Designing a nanobody against the peroxide stress protein YaaA

The starting design is a 112-residue nanobody set against YaaA from Aquificaceae, whose sequence here may cover just one domain. All structures and binding effects described are computed, not measured.

Target: MDEPLPLWRRLKGRFWESLEFWVLPPPVQEFIVESSVVLSPLFGLLKVDTPIPYAEYSWEHNCKGSKLKDWWKESLKQISKELLKDQVVVPLVGRQEEGLLDLGTAHKVVRFFFYRKGQKVINPQPHRAYLLRYIAEKRLSLEELSRLNFYDYRVKEIEEKGRLIRVIVEGQGAYI

Starting design: EVQLVESGGGLVQAGGSLRLSCVASGIILRYYSLAWYRQPPGNERDWVATIGGGITYYADSVKGRFTVSRDNAKNTLYLQMNSLEPEDTATYYCWDLLNDIWGQGTLVTVSS

In silico complex, binder last:
């Protein structure tokens, strides 16, 4: 069967494994679909439930000599500039992928930094997925950041400089 | 306002060829992923092809017969259909994956 399937059924990796989109209650799924965009190496920005054909790919896959990032570079800057205009944006992608976007028109950019026992979490993708679940379950507003409480994380520090908000959260356990 | 308008449909004999056009307005077409779908009479909409990142993916039923291309100067996506069969009879739609915008469709009828 070669028919396209929703993007979330095709994605792999620690973020998607930890998010477990398929088990979330329908109102939570709907919030994530409506409020999020997903960066795809082959298809650009998509919604979580957009049907796509089967393909295994990454930004490292070559399409005639490592041109996938270059192919999308201008497109993603233009689309993100318009799509994210005047929005509160929570980047959950890695630095390489974020560099393909233009967040300059956003109302606020809220970045989360995860620490456990004073040390920065090495692979933040599972924790970013847990954060997304929490935001969607609570429909968390910008004013509620200081009361953020998911899993064993608590807010340690919030620093706002213009449009950039940095939220440092500290967890106590060894697992996530 | 994003709009997609298909054209080029019509009646054609089996074995023949047609080229469909999808003209985009409100977006720069080369920046977006797009797809062709078709709806046979009395049936559900079937996937035909998706283009993104300079790569095109085709349904098995059309591989080797159908080709997707773009003309960036005209902001137009094409579907070249060769070796048409009666089973290709359908209304053909183009679709913008991100914006979730469909065209109104163009009817292709392949007679035996």
């Amino acid at each position: 069967m070669d028919e396209p399937l929703p993007l979330w059924r095709r994605l792999k990796g620690r973020f998607w494994e930890s998010l477990e989109f398929w088990v979330l209650p329908p109102p939570v799924q709907e919030f994530i679909v409506e409020s999020s965009v997903v960066l795809s190496p082959l298809f650009g920005l998509l919604k979580v439930d957009t049907p796509i054909p089967y393909a295994e790919y990454s930004w490292e896959h070559n399409c005639k000599g490592s041109k996938l990032k270059d192919w999308w570079k201008e497109s993603l800057k233009q689309i993100s500039k318009e799509l994210l205009k005047d929005q509160v944006v929570v980047p959950l992608v890695g630095r390489q992928e974020e560099g393909l976007l233009d967040l300059g028109t956003a109302h606020k950019v809220v970045r989360f930094f995860f620490y456990r026992k004073g040390q920065k979490v090495i692979n933040p993708q599972p924790h970013r997925a847990y954060l997304l679940r929490y935001i969607a379950e609570k429909r968390l507003s910008l004013e509620e950041l200081s009361r953020l409480n998911f899993y064993d994380y608590r807010v340690k520090e919030i620093e706002e400089k213009g449009r950039l908000i940095r939220v440092i959260v500290e967890g106590q356990g060894a697992y996530i | 306002e994003v709009q997609l308008v298909e054209s080029g449909g019509g009646l054609v004999q089996a074995g023949g060829s047609l080229r469909l056009s999808c003209v985009a307005s409100g977006i720069i077409l080369r920046y977006y992923s797009l797809a062709w779908y078709r709806q046979p009479p009395g049936n559900e909409r079937d996937w035909v092809a998706t283009i993104g990142g300079g790569i095109t993916y085709y349904a098995d039923s059309v591989k080797g017969r159908f080709t997707v291309s773009r003309d960036n100067a005209k902001n137009t996506l094409y579907l070249q259909m060769n070796s048409l069969e009666p089973e290709d009879t359908a209304t053909y739609y183009c679709w913008d994956l991100l914006n979730d915008i469909w065209g109104q469709g163009t009817l292709v009828t392949v007679s035996s």

Residues are numbered sequentially along each chain, not by an antibody scheme. The binder's CDR1 lies against a helical stretch of the target that includes S75, Q78 and I79. CDR2 covers the target's loop residues L42, F43 and P53, while CDR3 meets L45, L46, T50 and P51. Framework residue W47 rests near the target's N-terminus. Each step alters the working design, meaning the best so far.

1. The binder changes S to A at position 33 and Y to M at 57. S33 touches target F43 and hydrogen-bonds to its backbone, while Y57 lies against target L42, F43, P53 and A55. Is the predicted result a stronger binder, a weaker binder or no change? A stronger binder, which becomes the working design. A33 still touches F43 without the hydrogen bond, and M57 keeps P53 and A55. Nonpolar side chains plausibly suit this greasy patch, but the shrinking contacts do not explain the gain.

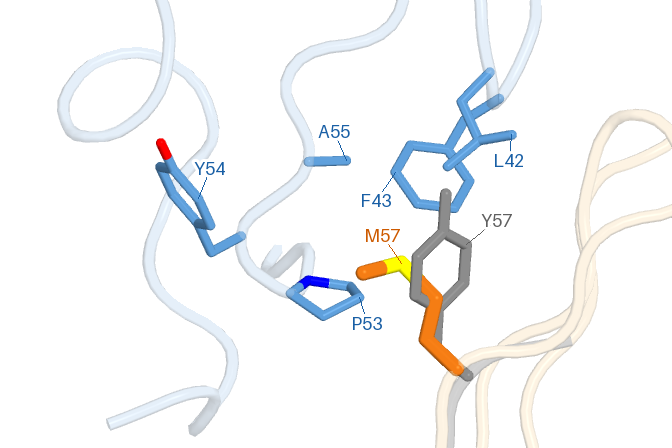
Y to M at position 57 near target L42, F43, P53 and A55, with the old side chain gray, the new one orange and target residues blue. In every panel, a dashed line is a polar contact in that particular model; the discussion ignores those that don't recur across predictions.

2. Next come G to A at position 53, L to M at 97 and N to L at 99. G53 makes a backbone hydrogen bond with target L42, L97 touches target L46 and T50, and N99 has no lasting partner. Is the variant predicted to bind less well than the working design? No, it binds better, and all three changes carry forward. A53 keeps the bond and adds contact with target W71 and W72, M97 keeps leucine's partners, and L99 remains unengaged. Binder M57 now lies on L42, F43 and P53. The tryptophan contact may help, but no change is tested alone.

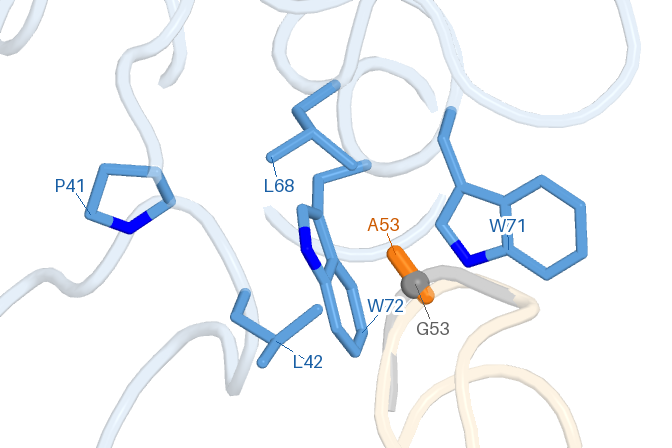
G to A at position 53, beside target L42, W71 and W72.

3. This step makes A to G at position 53, M to L at 57 and D to N at 100. A53 touches target W71 and W72, M57 covers target L42, F43 and P53, and D100 has no steady contact. Can the variant out-bind the working design in the model? No, it roughly ties and is not kept. G53 retains only the L42 backbone bond, L57 retains only P53, and N100 stays free. New hydrogen bonds from binder R30 to target S75 and the W71 backbone may offset the losses.

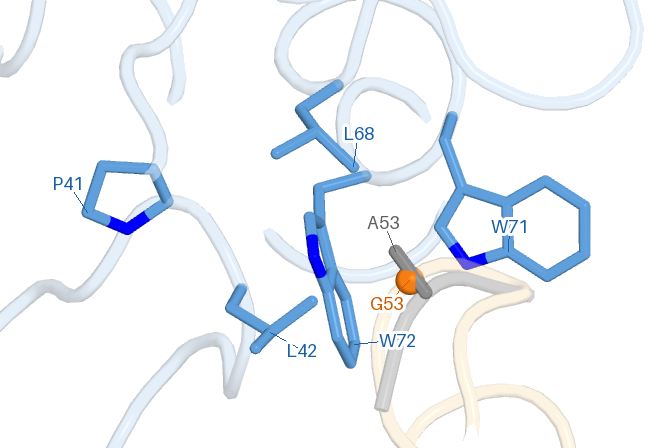
A to G at position 53, beside target L42, W71 and W72.

4. Here the changes are R to Y at position 30, Y to R at 32 and L to I at 98. R30 grazes target W72, Y32 rests on I79, and L98 sits against L45, L46 and I79. Is predicted binding better, worse or tied? Far worse. Y30 reaches target S75, but R32 finds no steady partner, and I98 trades L45 and L46 for L83. Lost hydrophobic contact at 32 and 98 is a likely cause.

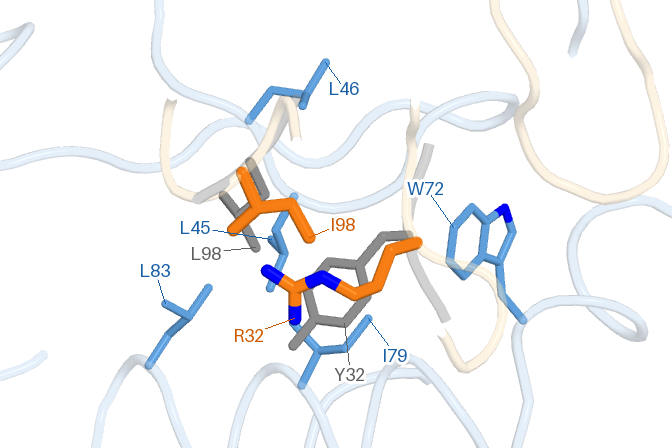
L to I at position 98 and Y to R at 32, with target L45, L46, I79 and L83.

5. The binder takes Y to N at position 32, G to R at 52 and I to R at 55. Y32 touches target I79, G52 brushes L42, F43 and W72, and I55 contacts the target's L42, Y57 and C63. Does this weaken predicted binding? Yes, greatly, and the model cannot place the binder reliably. Long, charged arginines probably fit poorly among these nonpolar residues, though N32 may share the blame.

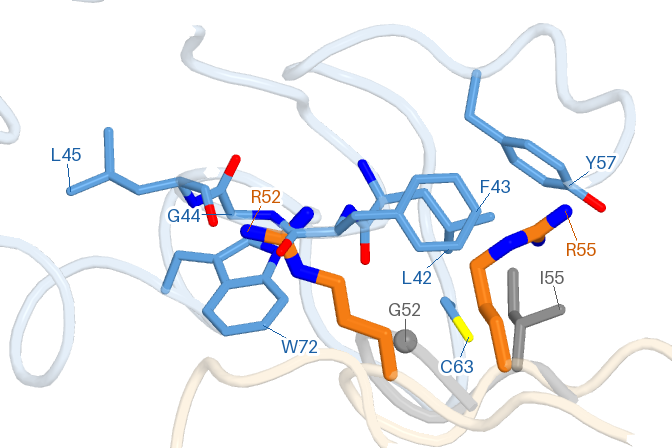
G to R at position 52 and I to R at 55, laid onto the earlier pose near target L42, F43, Y57 and C63.

6. Now come Y to D at position 31 and L to E at 98. Y31 lies along target S75 and Q78, and L98 meets L45, L46 and I79. Should the prediction be stronger, weaker or unchanged binding? Much weaker, with no dependable binding position. A carboxylate would be costly to bury among leucines and isoleucine, and aspartate lacks tyrosine's broad ring, so either change could be responsible.

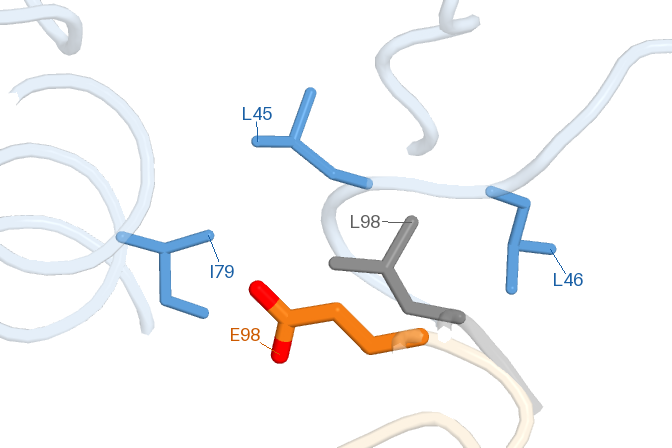
L to E at position 98, laid onto the earlier pose near target L45, L46 and I79.

7. This variant has A to K at position 33 and A to N at 53. A33 touches target F43, while A53 bonds to the L42 backbone and touches W71 and W72. Is it expected to bind less well than the working design? Yes, far less well. K33 reaches W72 as well as F43, and N53 keeps the tryptophans but loses the backbone bond. Binder G54 also loses its hydrogen bond to target K64. The larger polar side chains may displace CDR2.

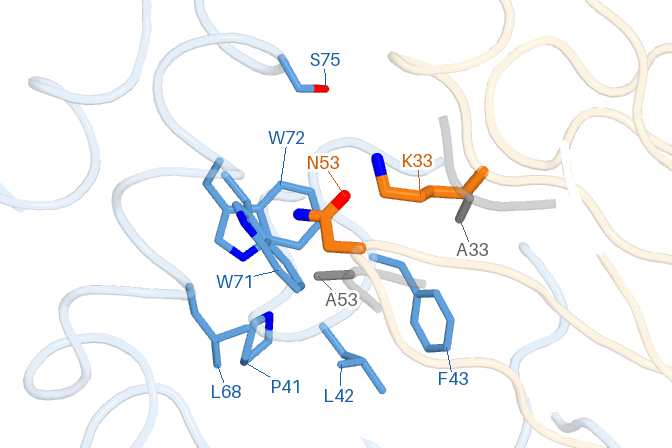
A to N at position 53 and A to K at 33, with target L42, F43, W71 and W72.

8. The changes are Y to N at position 32, which rests on target I79, and G to S at 52, which skims L42, F43 and W72. Can this variant beat the working design's predicted binding? No, it falls short. N32 hardly reaches I79. S52 touches F43 and hydrogen-bonds to the L42 backbone, but binder A53 loses its own bond there. The serine seems to exchange one bond for another while the helix contact fades.

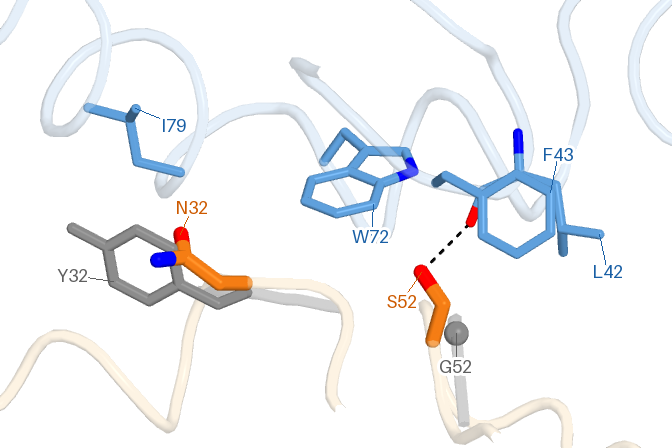
G to S at position 52 and Y to N at 32, with target L42, F43 and I79.

9. This step makes Y to T at position 32 and G to N at 54. Y32 contacts target I79, and the G54 backbone hydrogen-bonds to target K64. Is the computed outcome better, worse or a tie? Far worse, and the placement is uncertain. Threonine may be too short to reach I79, and the CDR2 turn may depend on glycine's flexibility.

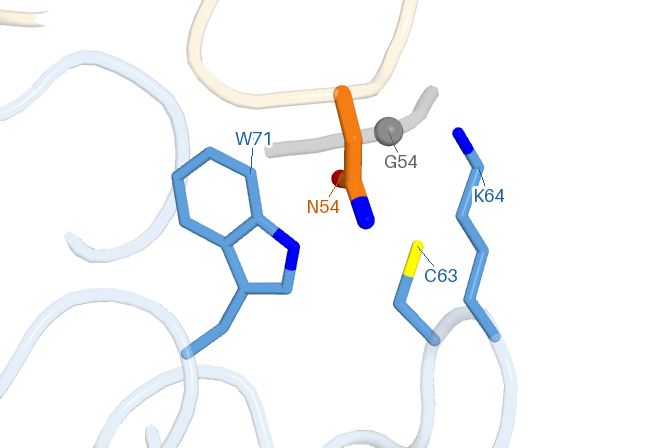
G to N at position 54, near target C63, K64 and W71.

10. Next are R to N at position 30, A to L at 53 and L to V at 98. R30 skims target W72, A53 meets L42, W71 and W72, and L98 touches L45, L46 and I79. Does predicted binding weaken? Yes, sharply. N30 only grazes S75. L53 keeps alanine's contacts, but binder G54 loses its bond to K64, and V98 touches its neighbours only lightly. Leucine may crowd its site while valine underfills the other.

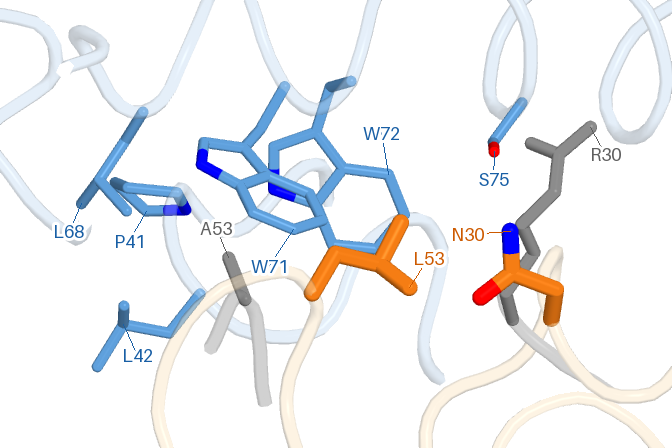
A to L at position 53 and R to N at 30, with target L42, W71, W72 and S75.

11. The binder changes A to L at position 53, beside target L42, W71 and W72, and M to H at 97, which lies on target L46 and T50. Does the model give a stronger binder, a weaker one or no change? A much weaker one, with no trustworthy arrangement. Crowding at 53 is again plausible, and a rigid, polar histidine may suit L46 poorly.

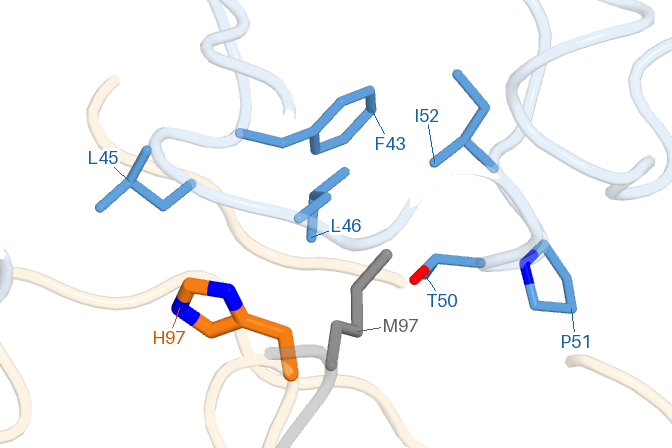
M to H at position 97, laid onto the earlier pose near target L46 and T50.

12. Here CDR2 takes G to F at position 52, G to Y at 54 and M to V at 57. G52 brushes target L42, F43 and W72, G54 bonds to K64, and M57 covers L42, F43 and P53. Is predicted binding poorer than the working design's? Yes, far poorer, and no convincing complex forms. Aromatic rings probably cannot fit where the glycines sit, though valine's part is unresolved.

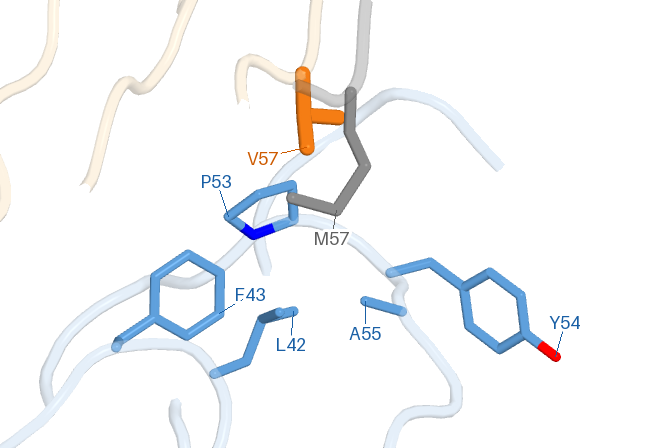
M to V at position 57, near target L42, F43 and P53.

13. The changes are T to A at position 50 and L to I at 98. Binder T50 contacts target F43 and P53, and L98 contacts L45, L46 and I79. Can the variant out-bind the working design in the prediction? No, it falls far short. A50 hardly touches threonine's partners, and I98 lies on W72 and I79. As in step 4, isoleucine leaves L45 and L46, suggesting that side-chain shape matters here.

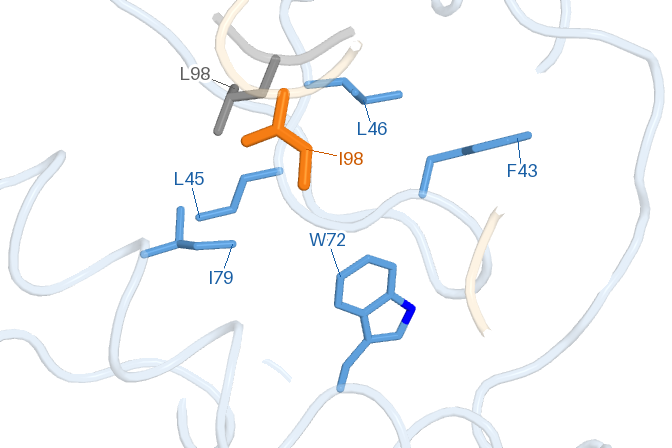
L to I at position 98, with target L45, L46, W72 and I79.

14. Now come Y to F at position 32, against target I79, and G to N at 52, close to L42, F43 and W72. Is modelled binding better, worse or tied? Far worse. F32 only grazes I79. N52 touches L42 and bonds to its backbone, while binder A53 loses that bond. This echoes step 8 and suggests that a side chain at 52 disturbs the loop, although both variants also alter 32.

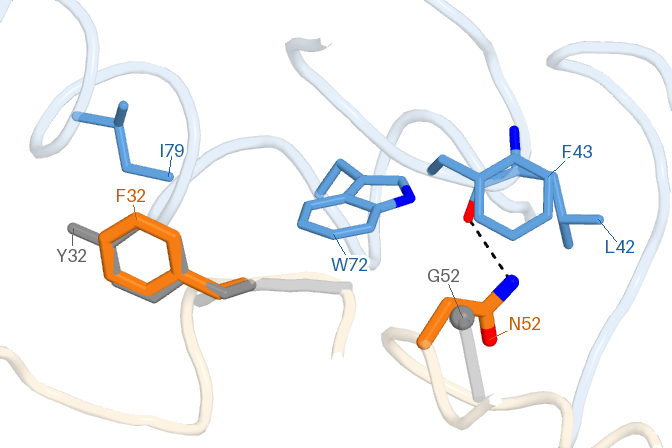
G to N at position 52 and Y to F at 32, with target L42, F43 and I79.

15. This variant has A to S at position 33, which touches target F43, and M to L at 57, which covers L42, F43 and P53. Does that weaken predicted binding? No, binding looks about the same, and the working design stays. S33 regains the hydrogen bond to the F43 backbone, while L57 touches only P53. Either both changes are mild or their effects cancel.

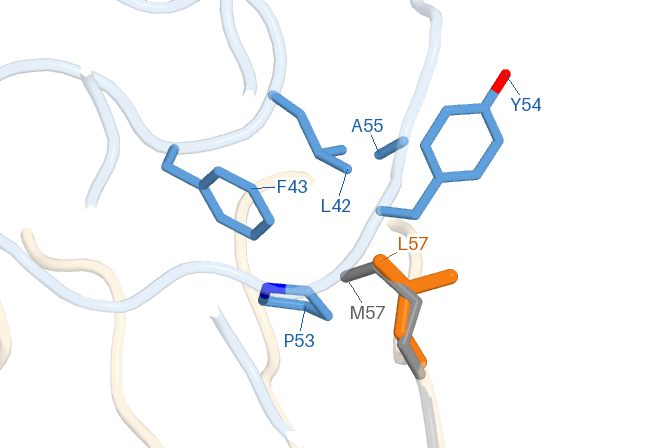
M to L at position 57, near target L42, F43 and P53.

16. This step combines A to S at position 33, A to P at 53 and M to L at 57. A33 touches target F43, A53 meets L42, W71 and W72, and M57 covers L42, F43 and P53. Is the predicted binder stronger, weaker or unchanged? Weaker. The binder's new proline keeps the tryptophan contacts but loses the L42 backbone bond, and binder G54 loses its bond to K64. Only proline separates this variant from step 15, so its missing backbone NH and rigid ring are the likely cause.

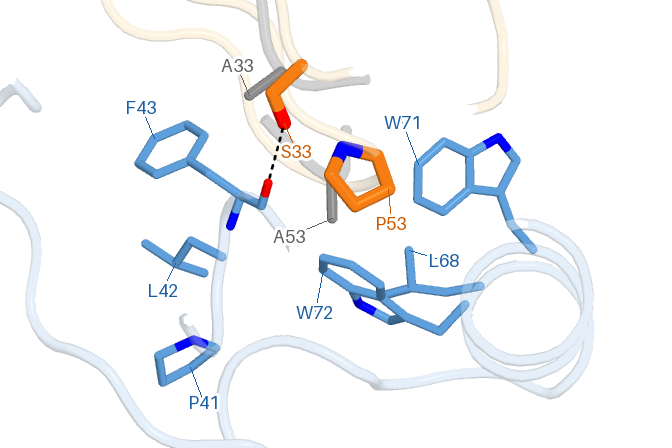
A to P at position 53 and A to S at 33, with target L42, F43, W71 and W72.

The best design overall comes from step 2. It carries A33, A53, M57, M97 and L99, is predicted to bind better than the start, and has a confidently modelled interface.

Final design: EVQLVESGGGLVQAGGSLRLSCVASGIILRYYALAWYRQPPGNERDWVATIGAGITMYADSVKGRFTVSRDNAKNTLYLQMNSLEPEDTATYYCWDMLLDIWGQGTLVTVSS

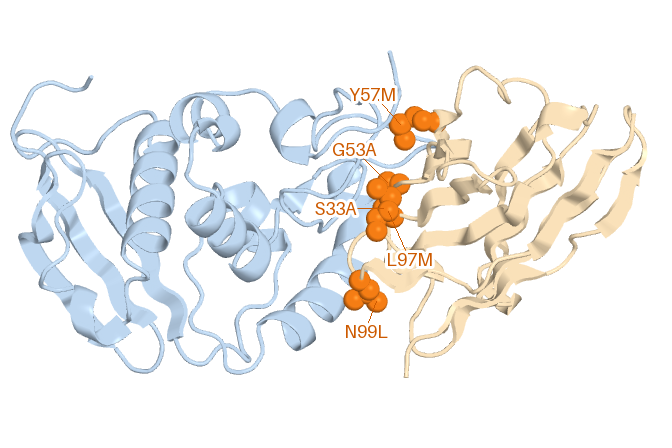
The final complex, with the target pale blue, the binder pale orange and side chains that differ from the start as orange spheres.

The predictions favor a largely nonpolar binder surface with a compact CDR2, though combined changes leave most individual preferences tentative. Against target L42, F43, W71 and W72, they favor small residues: alanine or serine at binder position 33, glycine at 52, and alanine or glycine at 53. The backbone at 53 should stay free to bond with target L42, and glycine at 54 with K64. Binder T50, I55 and methionine or leucine at 57 cover the adjoining loop surface, supported by W47 and W95.

Tyrosines at binder positions 31 and 32 are favored along the target helix, with methionine at 97 against L46 and leucine at 98 bridging L45, L46 and I79. The predictions discourage charges at these nonpolar contacts, bulk at 52 to 54, proline at 53, and isoleucine or valine at 98.